Nanobody variants against a YlxP-like protein

The target was a YlxP-like protein from Bacillota.

Target sequence: MYVGVQEVTGRVIGSSSLKDKRRVIQSGLTRIKNKFNLSVAEVGHQDDRQWTTLAMAGVGSDKSIVEKELRGALRLLEETDGLMILDTDVTFV

Starting nanobody (numbered sequentially, not by an antibody scheme): AVQLQASGGGFVQPGGSLRLSCAASGFTDSDMNIGWFRQAPGKEREFVSVISAWRGQFYYADSVKGRFTISRDNSKNTVYLQMNSLRAEDTATYYCAALDLFAGTGRGIFNYWGQGTQVTVSS

Modelled complex:
């Protein structure tokens, strides 16, 4: 059994309000939930107009499959207009 | 190993322009976000600009918006910072840095850092 955890720190580009930031973030989280078997949430900077910390976790019997899911989610976040990734952290427990 | 080579610094008068280059080696794909940071004597290092690995999105610190332009030439693995309308407060050592998106530090700092290049703006 493999459990992979990925933390992503980023910034919403050009956001003028907390509502604008949350809209961008929620769009990214929803797309991850729809495409991958991952649990995902914003876990930091929730009240910041520009910064965000996102976390996601996957479980599987094959580590490479979990890694592929986490990488795919990260690529999907990088494809999100207005979101710039500034740090990542991947840990298997 | 990933290496970053910053160049293009120099002495320039206020209102002048410089173009910094960051040549990257030791990786062959677009998984790196590459950015510029600067540090003036006695000051903390500050973010200047970053360009994303996949979409070419970019972001600038407020202090340089409208004056600096970041760009990327993936065929040369090189990122450029075009600095226009330079001011005395832009005087600093400029560093390019890279974030490996799949192997980040988890500490809010980029993975790889180049040697600094000095930019001096004075009349």
């Amino acid at each position: 059994m493999y459990v992979g955890v990925q933390e992503v720190t980023g910034r919403v580009i050009g956001s003028s309000s907390l509502k604008d930031k949350r809209r961008v973030i929620q769009s990214g989280l929803t797309r991850i939930k729809n495409k991958f078997n991952l649990s995902v949430a914003e876990v930091g900077h929730q009240d910041d107009r520009q910064w965000t910390t996102l976390a996601m976790a996957g479980v599987g019997s094959d580590k490479s499959i979990v890694e592929k899911e986490l990488r795919g989610a990260l690529r999907l976040l990088e494809e999100t207009d207005g979101l710039m990734i500034l740090d990542t952290d991947v840990t298997f427990v | 190993a990933v290496q970053l080579q910053a160049s293009g610094g120099g002495f320039v008068q206020p209102g002048g322009s410089l173009r910094l280059s960051c040549a990257a080696s030791g990786f062959t794909d677009s998984d790196m976000n590459i950015g510029w940071f600067r540090q003036a004597p006695g000051k903390e290092r500050e973010f200047v600009s970053v360009i994303s690995a996949w979409r070419g999105q970019f972001y600038y610190a407020d202090s340089v918006k409208g004056r600096f332009t970041i760009s990327r030439d993936n065929s040369k693995n090189t990122v450029y910072l075009q600095m226009n309308s330079l001011r005395a407060e832009d005087t600093a050592t400029y560093y390019c840095a890279a974030l490996d998106l799949f192997a980040g530090t988890g500490r809010g700092i980029f993975n790889y850092w180049g040697q600094g290049t000095q930019v001096t703006v004075s009349s």

All structures and effects on binding described here were computed predictions, not measurements.

The first variant combined G106N and F110L in the binder's CDR3. The Gly106 backbone had hydrogen-bonded to target Asp87 and the backbone of Thr88, while Phe110 only grazed target Leu86. When both mutations were introduced, predicted binding weakened greatly. The variant could not be placed reliably on the target. Glycine may have allowed a close approach to the target strand, but the two effects could not be separated.

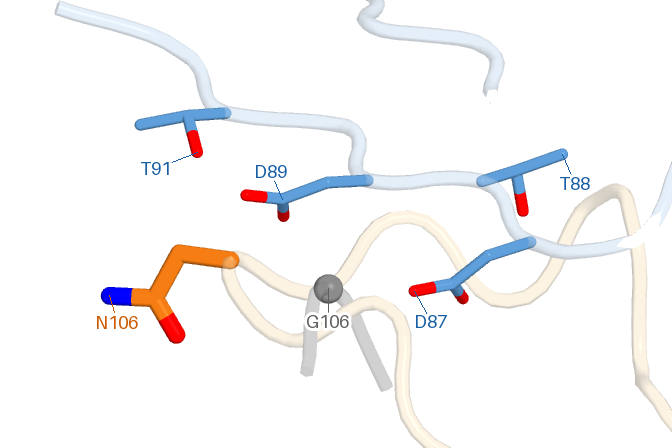
G106N laid onto the parent's pose near target Asp87, Thr88 and Asp89, with the old residue in gray, the new one in orange and target residues in blue. Throughout, dashed lines are the polar contacts of just the one model drawn; some don't hold up in repeat predictions, and the text doesn't count them.

S52A removed the hydroxyl from a CDR2 serine that rested against target Met84. Swapped into the parent, it improved predicted binding and was carried forward. Ala52 made only light contact with target Glu78. Nearby, binder Phe47 gained packing on Met84, Tyr59 lost its hydrogen bond to Arg11 but reached Gly82, and Gln57 traded bonds to the Gly82 and Leu83 backbone for one to Asp81. The benefit may have come from this resettling of the neighbors.

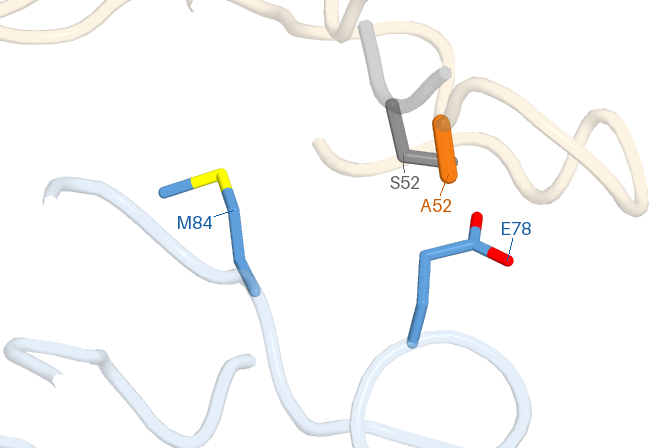
S52A with target Glu78 and Met84.

N33S shortened a CDR1 asparagine that hydrogen-bonded to the backbone of target Ile85. The prediction was far worse than for the parent, and no dependable pose emerged. Serine can also form hydrogen bonds, but was probably too short to reach the same backbone group.

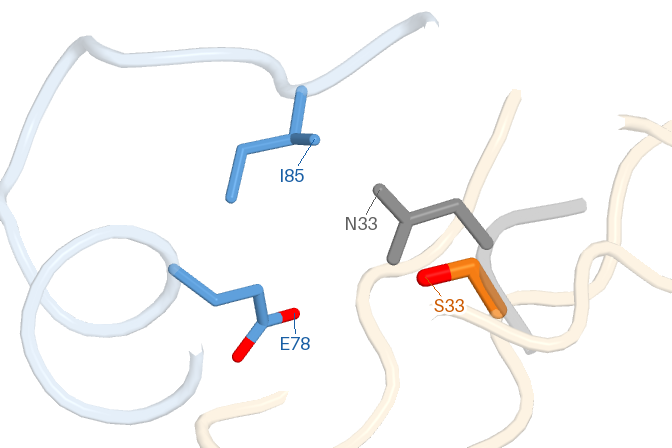
N33S with target Glu78 and Ile85.

Y59V replaced a CDR2 tyrosine that lay against target Ile13, Gly82, Leu83 and Met84 and hydrogen-bonded to the Leu83 backbone. With this mutation in the binder, modelled binding weakened. Val59 touched only Met84, and other contacts fell away, including binder Phe47 on Met84 and Phe102 on Arg75. A short, branched side chain probably could not cover the surface that the ring had spanned.

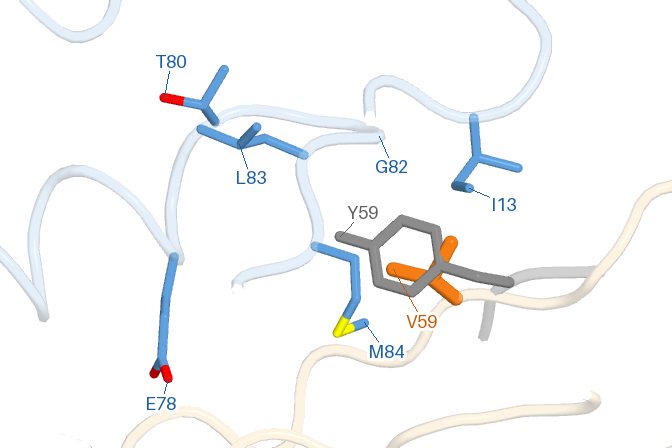
Y59V with target Ile13, Gly82, Leu83 and Met84.

G108H added a side chain to a CDR3 glycine whose backbone hydrogen-bonded to target Asp87. Placed in the parent, it impaired predicted binding. The resulting pose was too uncertain to show new contacts. A ring here may have crowded the loop or altered the turn it made around Asp87.

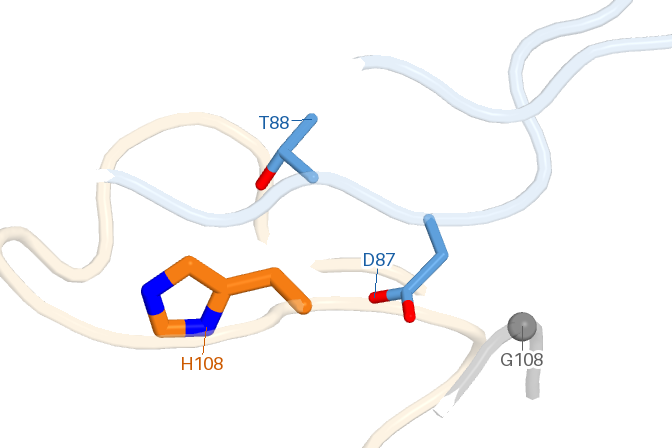
G108H laid onto the parent's pose, with target Asp87 and Thr88.

T105N changed a CDR3 threonine that hydrogen-bonded to target Asp87 through both backbone and side chain. It was predicted to be much worse, and the binder had no reliable placement. Asparagine is also polar, but its amide sits farther from the backbone than the threonine hydroxyl and probably could not meet the carboxylate in the same way.

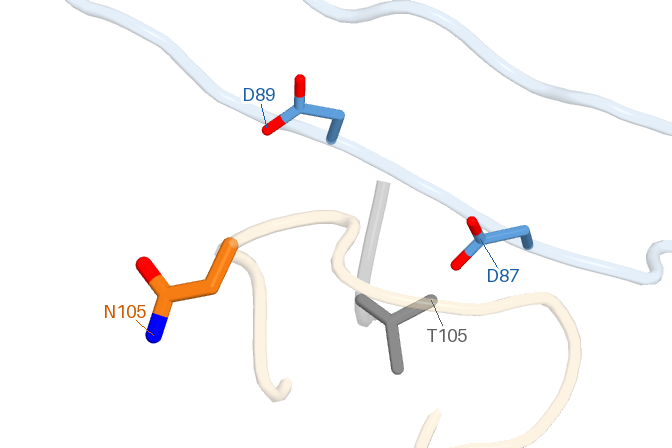
T105N laid onto the parent's pose, with target Asp87 and Asp89.

N33F put an aromatic ring in place of the asparagine bonded to the target's Ile85 backbone. When it was introduced, computed binding fell sharply, leaving no trustworthy pose. The phenylalanine side chain could not supply that hydrogen bond and was likely too bulky for the space beside the strand.

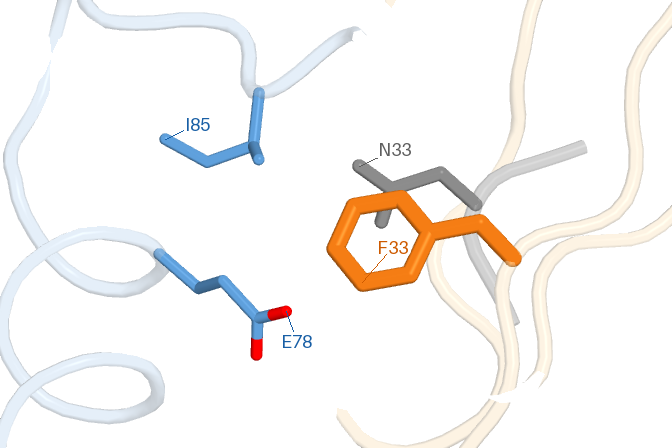
N33F with target Glu78 and Ile85.

Y59W enlarged the ring that covered target Ile13 and Gly82 through Met84 and bonded to the Leu83 backbone. Swapped into the parent, it left predicted binding about the same and was not kept. Trp59 lay against target Arg11, Ile13 and Leu86 without the tyrosine's hydrogen bond. Among other shifts, binder Gln57 regained its bonds to the Gly82 and Leu83 backbone, while Thr105 lost its side-chain bond to Asp87. Together with Y59V, this suggested that a broad aromatic surface mattered more here than the hydroxyl.

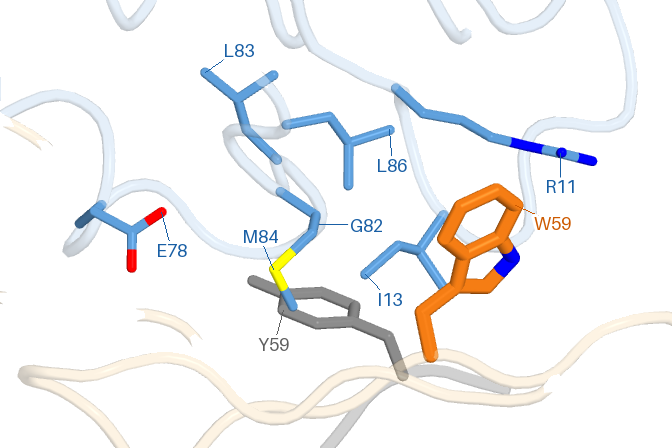
Y59W with target Arg11, Ile13, Leu83, Met84 and Leu86.

The next variant paired D31G in CDR1 with W54S in CDR2. Asp31 had formed a salt bridge with target Arg75, and Trp54 had touched target Glu79 while its backbone bonded to Glu78. The prediction for the pair was worse. The binder shifted on the target, with Gly31 making no lasting contact and Ser54 hydrogen-bonding to Glu78. Losing either the charge pair or the large ring could have loosened the hold on the target helix.

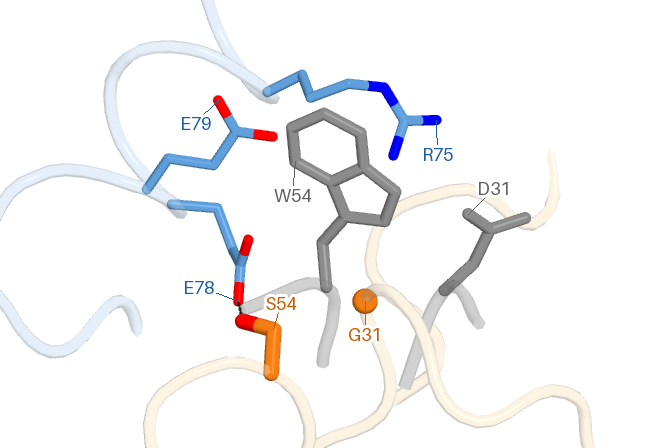
W54S and D31G with target Arg75, Glu78 and Glu79.

D29V replaced a CDR1 aspartate that had no consistent contact with the target. With valine introduced, predicted binding improved greatly, and this variant became the parent. Val29 made no consistent contact either, so the contacts did not explain the gain. The mutation may have changed the preferred shape of CDR1, or eased long-range repulsion from a site rich in acidic residues.

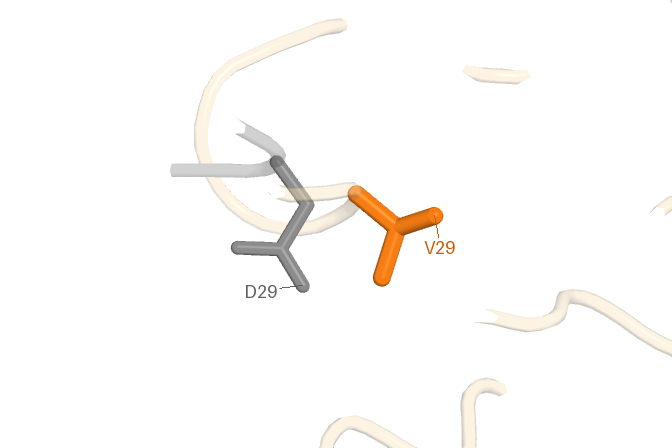
D29V, with no target residue close enough to be drawn.

N33Y altered the CDR1 asparagine, which in this parent hydrogen-bonded to target Glu78 as well as the Ile85 backbone. The swap severely impaired predicted binding, and no credible pose was found. Since serine, phenylalanine and tyrosine all fared badly, the position appeared to need both the size and the hydrogen-bonding geometry of asparagine.

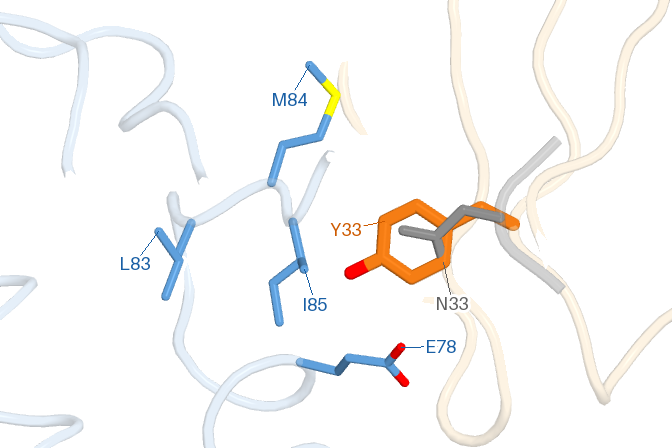
N33Y with target Glu78, Leu83, Met84 and Ile85.

Q57K in CDR2 was tested with T105S in CDR3. By this point Gln57 only brushed target Glu78, Glu79 and Asp81, while Thr105 held Asp87 through backbone and side chain. The pair was predicted to bind better, and both mutations were carried forward. Lys57 hydrogen-bonded to the backbone of target Glu78 and Thr80 and lay against Glu79, and Ser105 preserved the threonine's bonds. Lysine plausibly suited the exposed carbonyls and negative charge at the end of the helix, although neither mutation was tested alone.

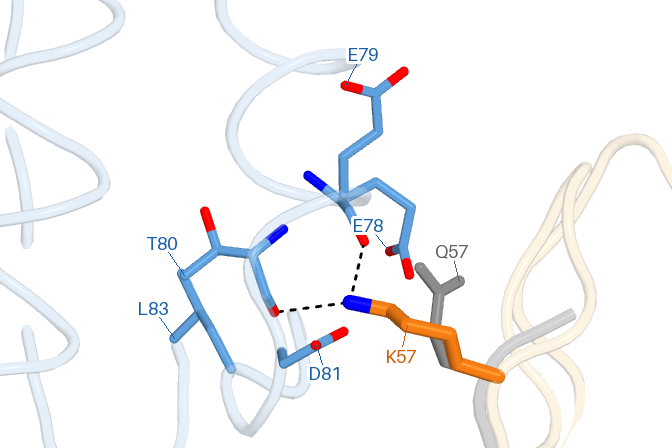
Q57K with target Glu78, Glu79, Thr80 and Asp81.

F102K and I109H were made together in CDR3. Phe102 had rested on Arg71, Leu74 and Arg75 of the target helix, whereas Ile109 had only skimmed target Leu86 and Asp87. When both were introduced, modelled binding became far weaker and the pose was uncertain. Lysine would remove the aromatic packing and bring a positive charge near the arginines, a plausible cause, but His109 may also have contributed.

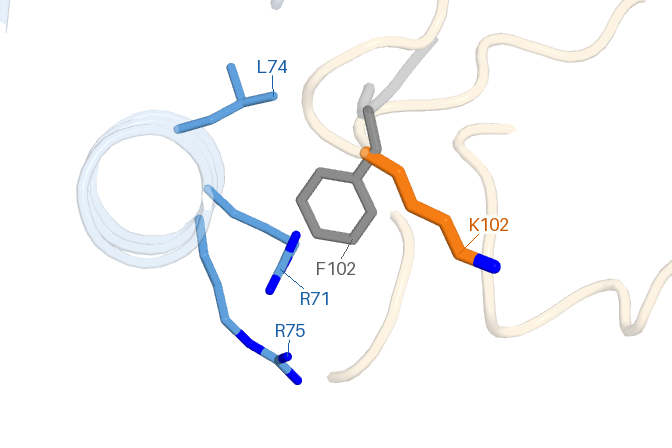
F102K with target Arg71, Leu74 and Arg75.

S105E put a carboxylate in place of the serine whose backbone and hydroxyl bonded to target Asp87. In the parent, this change strongly impaired predicted binding. Glu105 instead formed a salt bridge with target Lys63 and touched Phe92. Binder Gly106 gained a backbone bond to Val90 and Arg107 a salt bridge to Asp87, while Asn33 lost its bond to Glu78 and Tyr59 its bond to Leu83. Repulsion from Asp87 probably displaced the loop, and the new salt bridges apparently did not compensate.

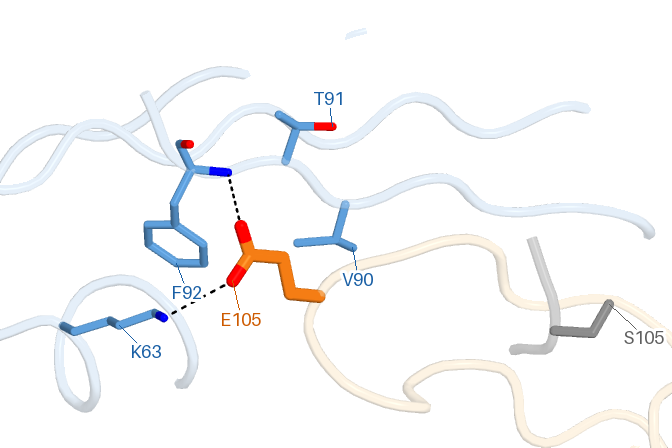
S105E with the parent laid onto the variant's pose, near target Lys63, Val90, Thr91 and Phe92.

V50W enlarged a CDR2 valine that sat against target Met84. The computed result was far worse. Trp50 reached both Met84 and Glu78, but binder Tyr59 lost its packing on Leu83 and Met84, and its hydrogen bond moved from the Leu83 backbone to that of Gly82. The indole seemed to have made room for itself at the tyrosine's expense.

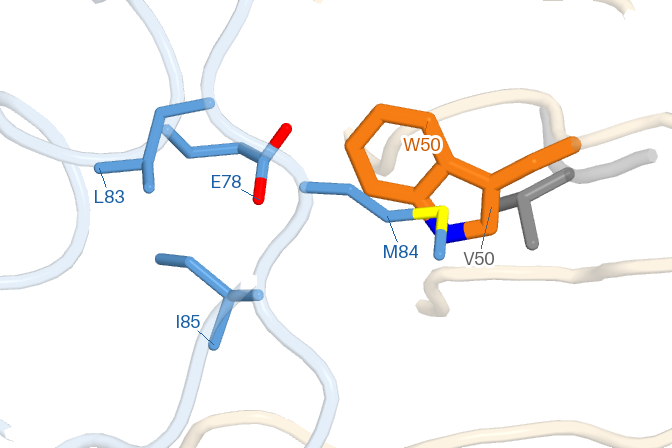
V50W with target Glu78, Leu83, Met84 and Ile85.

Y59W was then combined with G108Y. Tyr59 had covered target Ile13 and Gly82 through Met84, and the Gly108 backbone had bonded to Asp87. With both mutations present, predicted binding dropped steeply. Trp59 contacted target Arg11, Ile13, Trp51, Met84 and Leu86, and Tyr108 kept the backbone bond while also leaning on Asp87. Elsewhere, binder Asn33 lost Glu78, Phe47 lost Met84 and Leu99 lost Ile85. Y59W alone had been about neutral, which pointed toward bulk at position 108, though that test used an earlier parent.

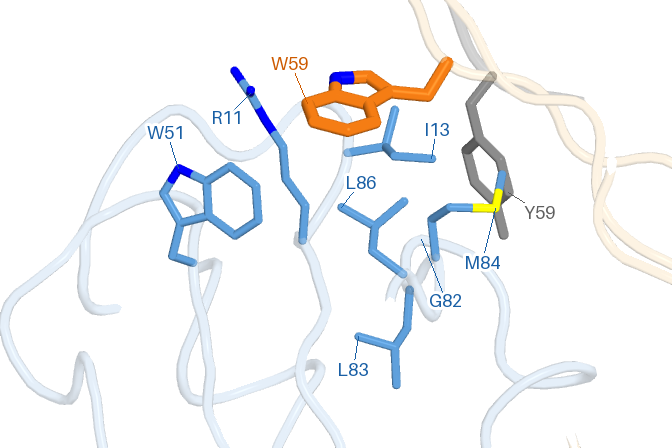
Y59W with target Arg11, Ile13, Trp51, Met84 and Leu86.

Another variant carried Y59N and G104I. These removed the ring from the target's Ile13 and Met84 patch and added a branched side chain to a CDR3 glycine whose backbone bonded to target Thr88. Swapped into the parent, they greatly weakened predicted binding, and no clear pose remained. Lost aromatic packing, a strained CDR3 turn or both could have been responsible.

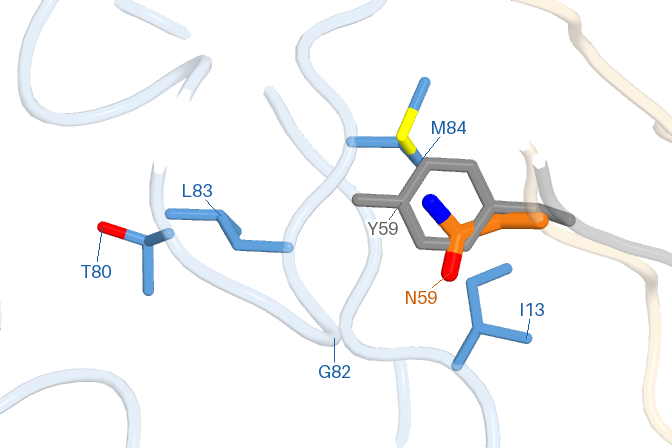
Y59N with target Ile13, Gly82, Leu83 and Met84.

F102V was paired with R107I in CDR3. Phe102 had spanned target Arg71, Leu74 and Arg75, and Arg107 had bonded to Asp87 through its backbone. The prediction was much worse than for the parent. Val102 reached only Arg71, while Ile107 retained the backbone bond. Binder Asn33 also lost its bond to Glu78, and Phe47 its contact with Met84. Reduced coverage of the helix was a likely factor, but removing a positive charge near Asp87 could also have mattered.

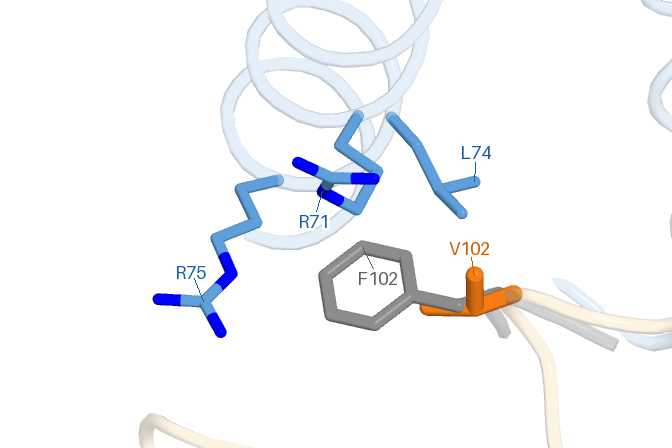
F102V with target Arg71, Leu74 and Arg75.

The best design overall carried D29V, S52A, Q57K and T105S. It was predicted to bind far better than the starting nanobody, and its interface was modelled with confidence.

Final sequence: AVQLQASGGGFVQPGGSLRLSCAASGFTVSDMNIGWFRQAPGKEREFVSVIAAWRGKFYYADSVKGRFTISRDNSKNTVYLQMNSLRAEDTATYYCAALDLFAGSGRGIFNYWGQGTQVTVSS

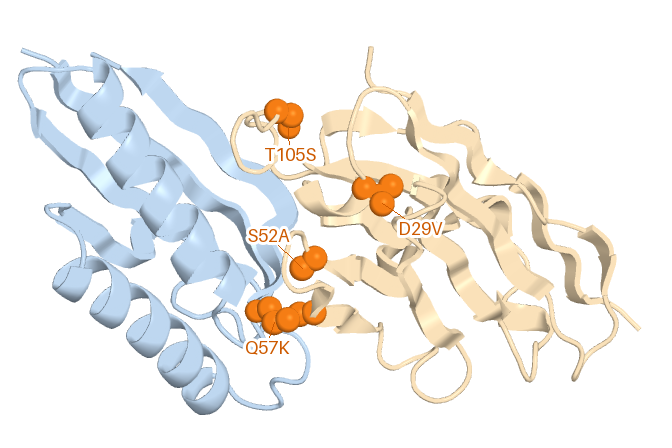
The whole final complex, with the target in pale blue, the binder in pale orange and the side chains that differ from the start as orange spheres.

Taken together, the predictions favored a binder whose CDR3 backbone, from position 104 to 108, hydrogen-bonded to target Asp87 and Thr88. This worked best with glycines at 104, 106 and 108, of which only the last was tested alone, and a small hydroxyl side chain at 105. Binder Leu99, Leu101 and Phe110 supplied hydrophobic packing along the same strand, and Asn33 linked the Ile85 backbone to Glu78 on the helix.

On the target helix, the favored design placed aromatic rings at binder positions 54 and 102 and a lysine at 57, although the evidence for each came from paired mutations. Around target Ile13 and Met84, the predictions preferred a large aromatic at 59 and a compact hydrophobic residue at 50, alongside framework Phe47. They also preferred alanine to serine at 52 and, away from the contacts, valine to aspartate at 29. They argued against replacing Asn33, adding bulk at 50 or 108, shrinking the rings at 59 or 102, and putting an amide or an acid at 105.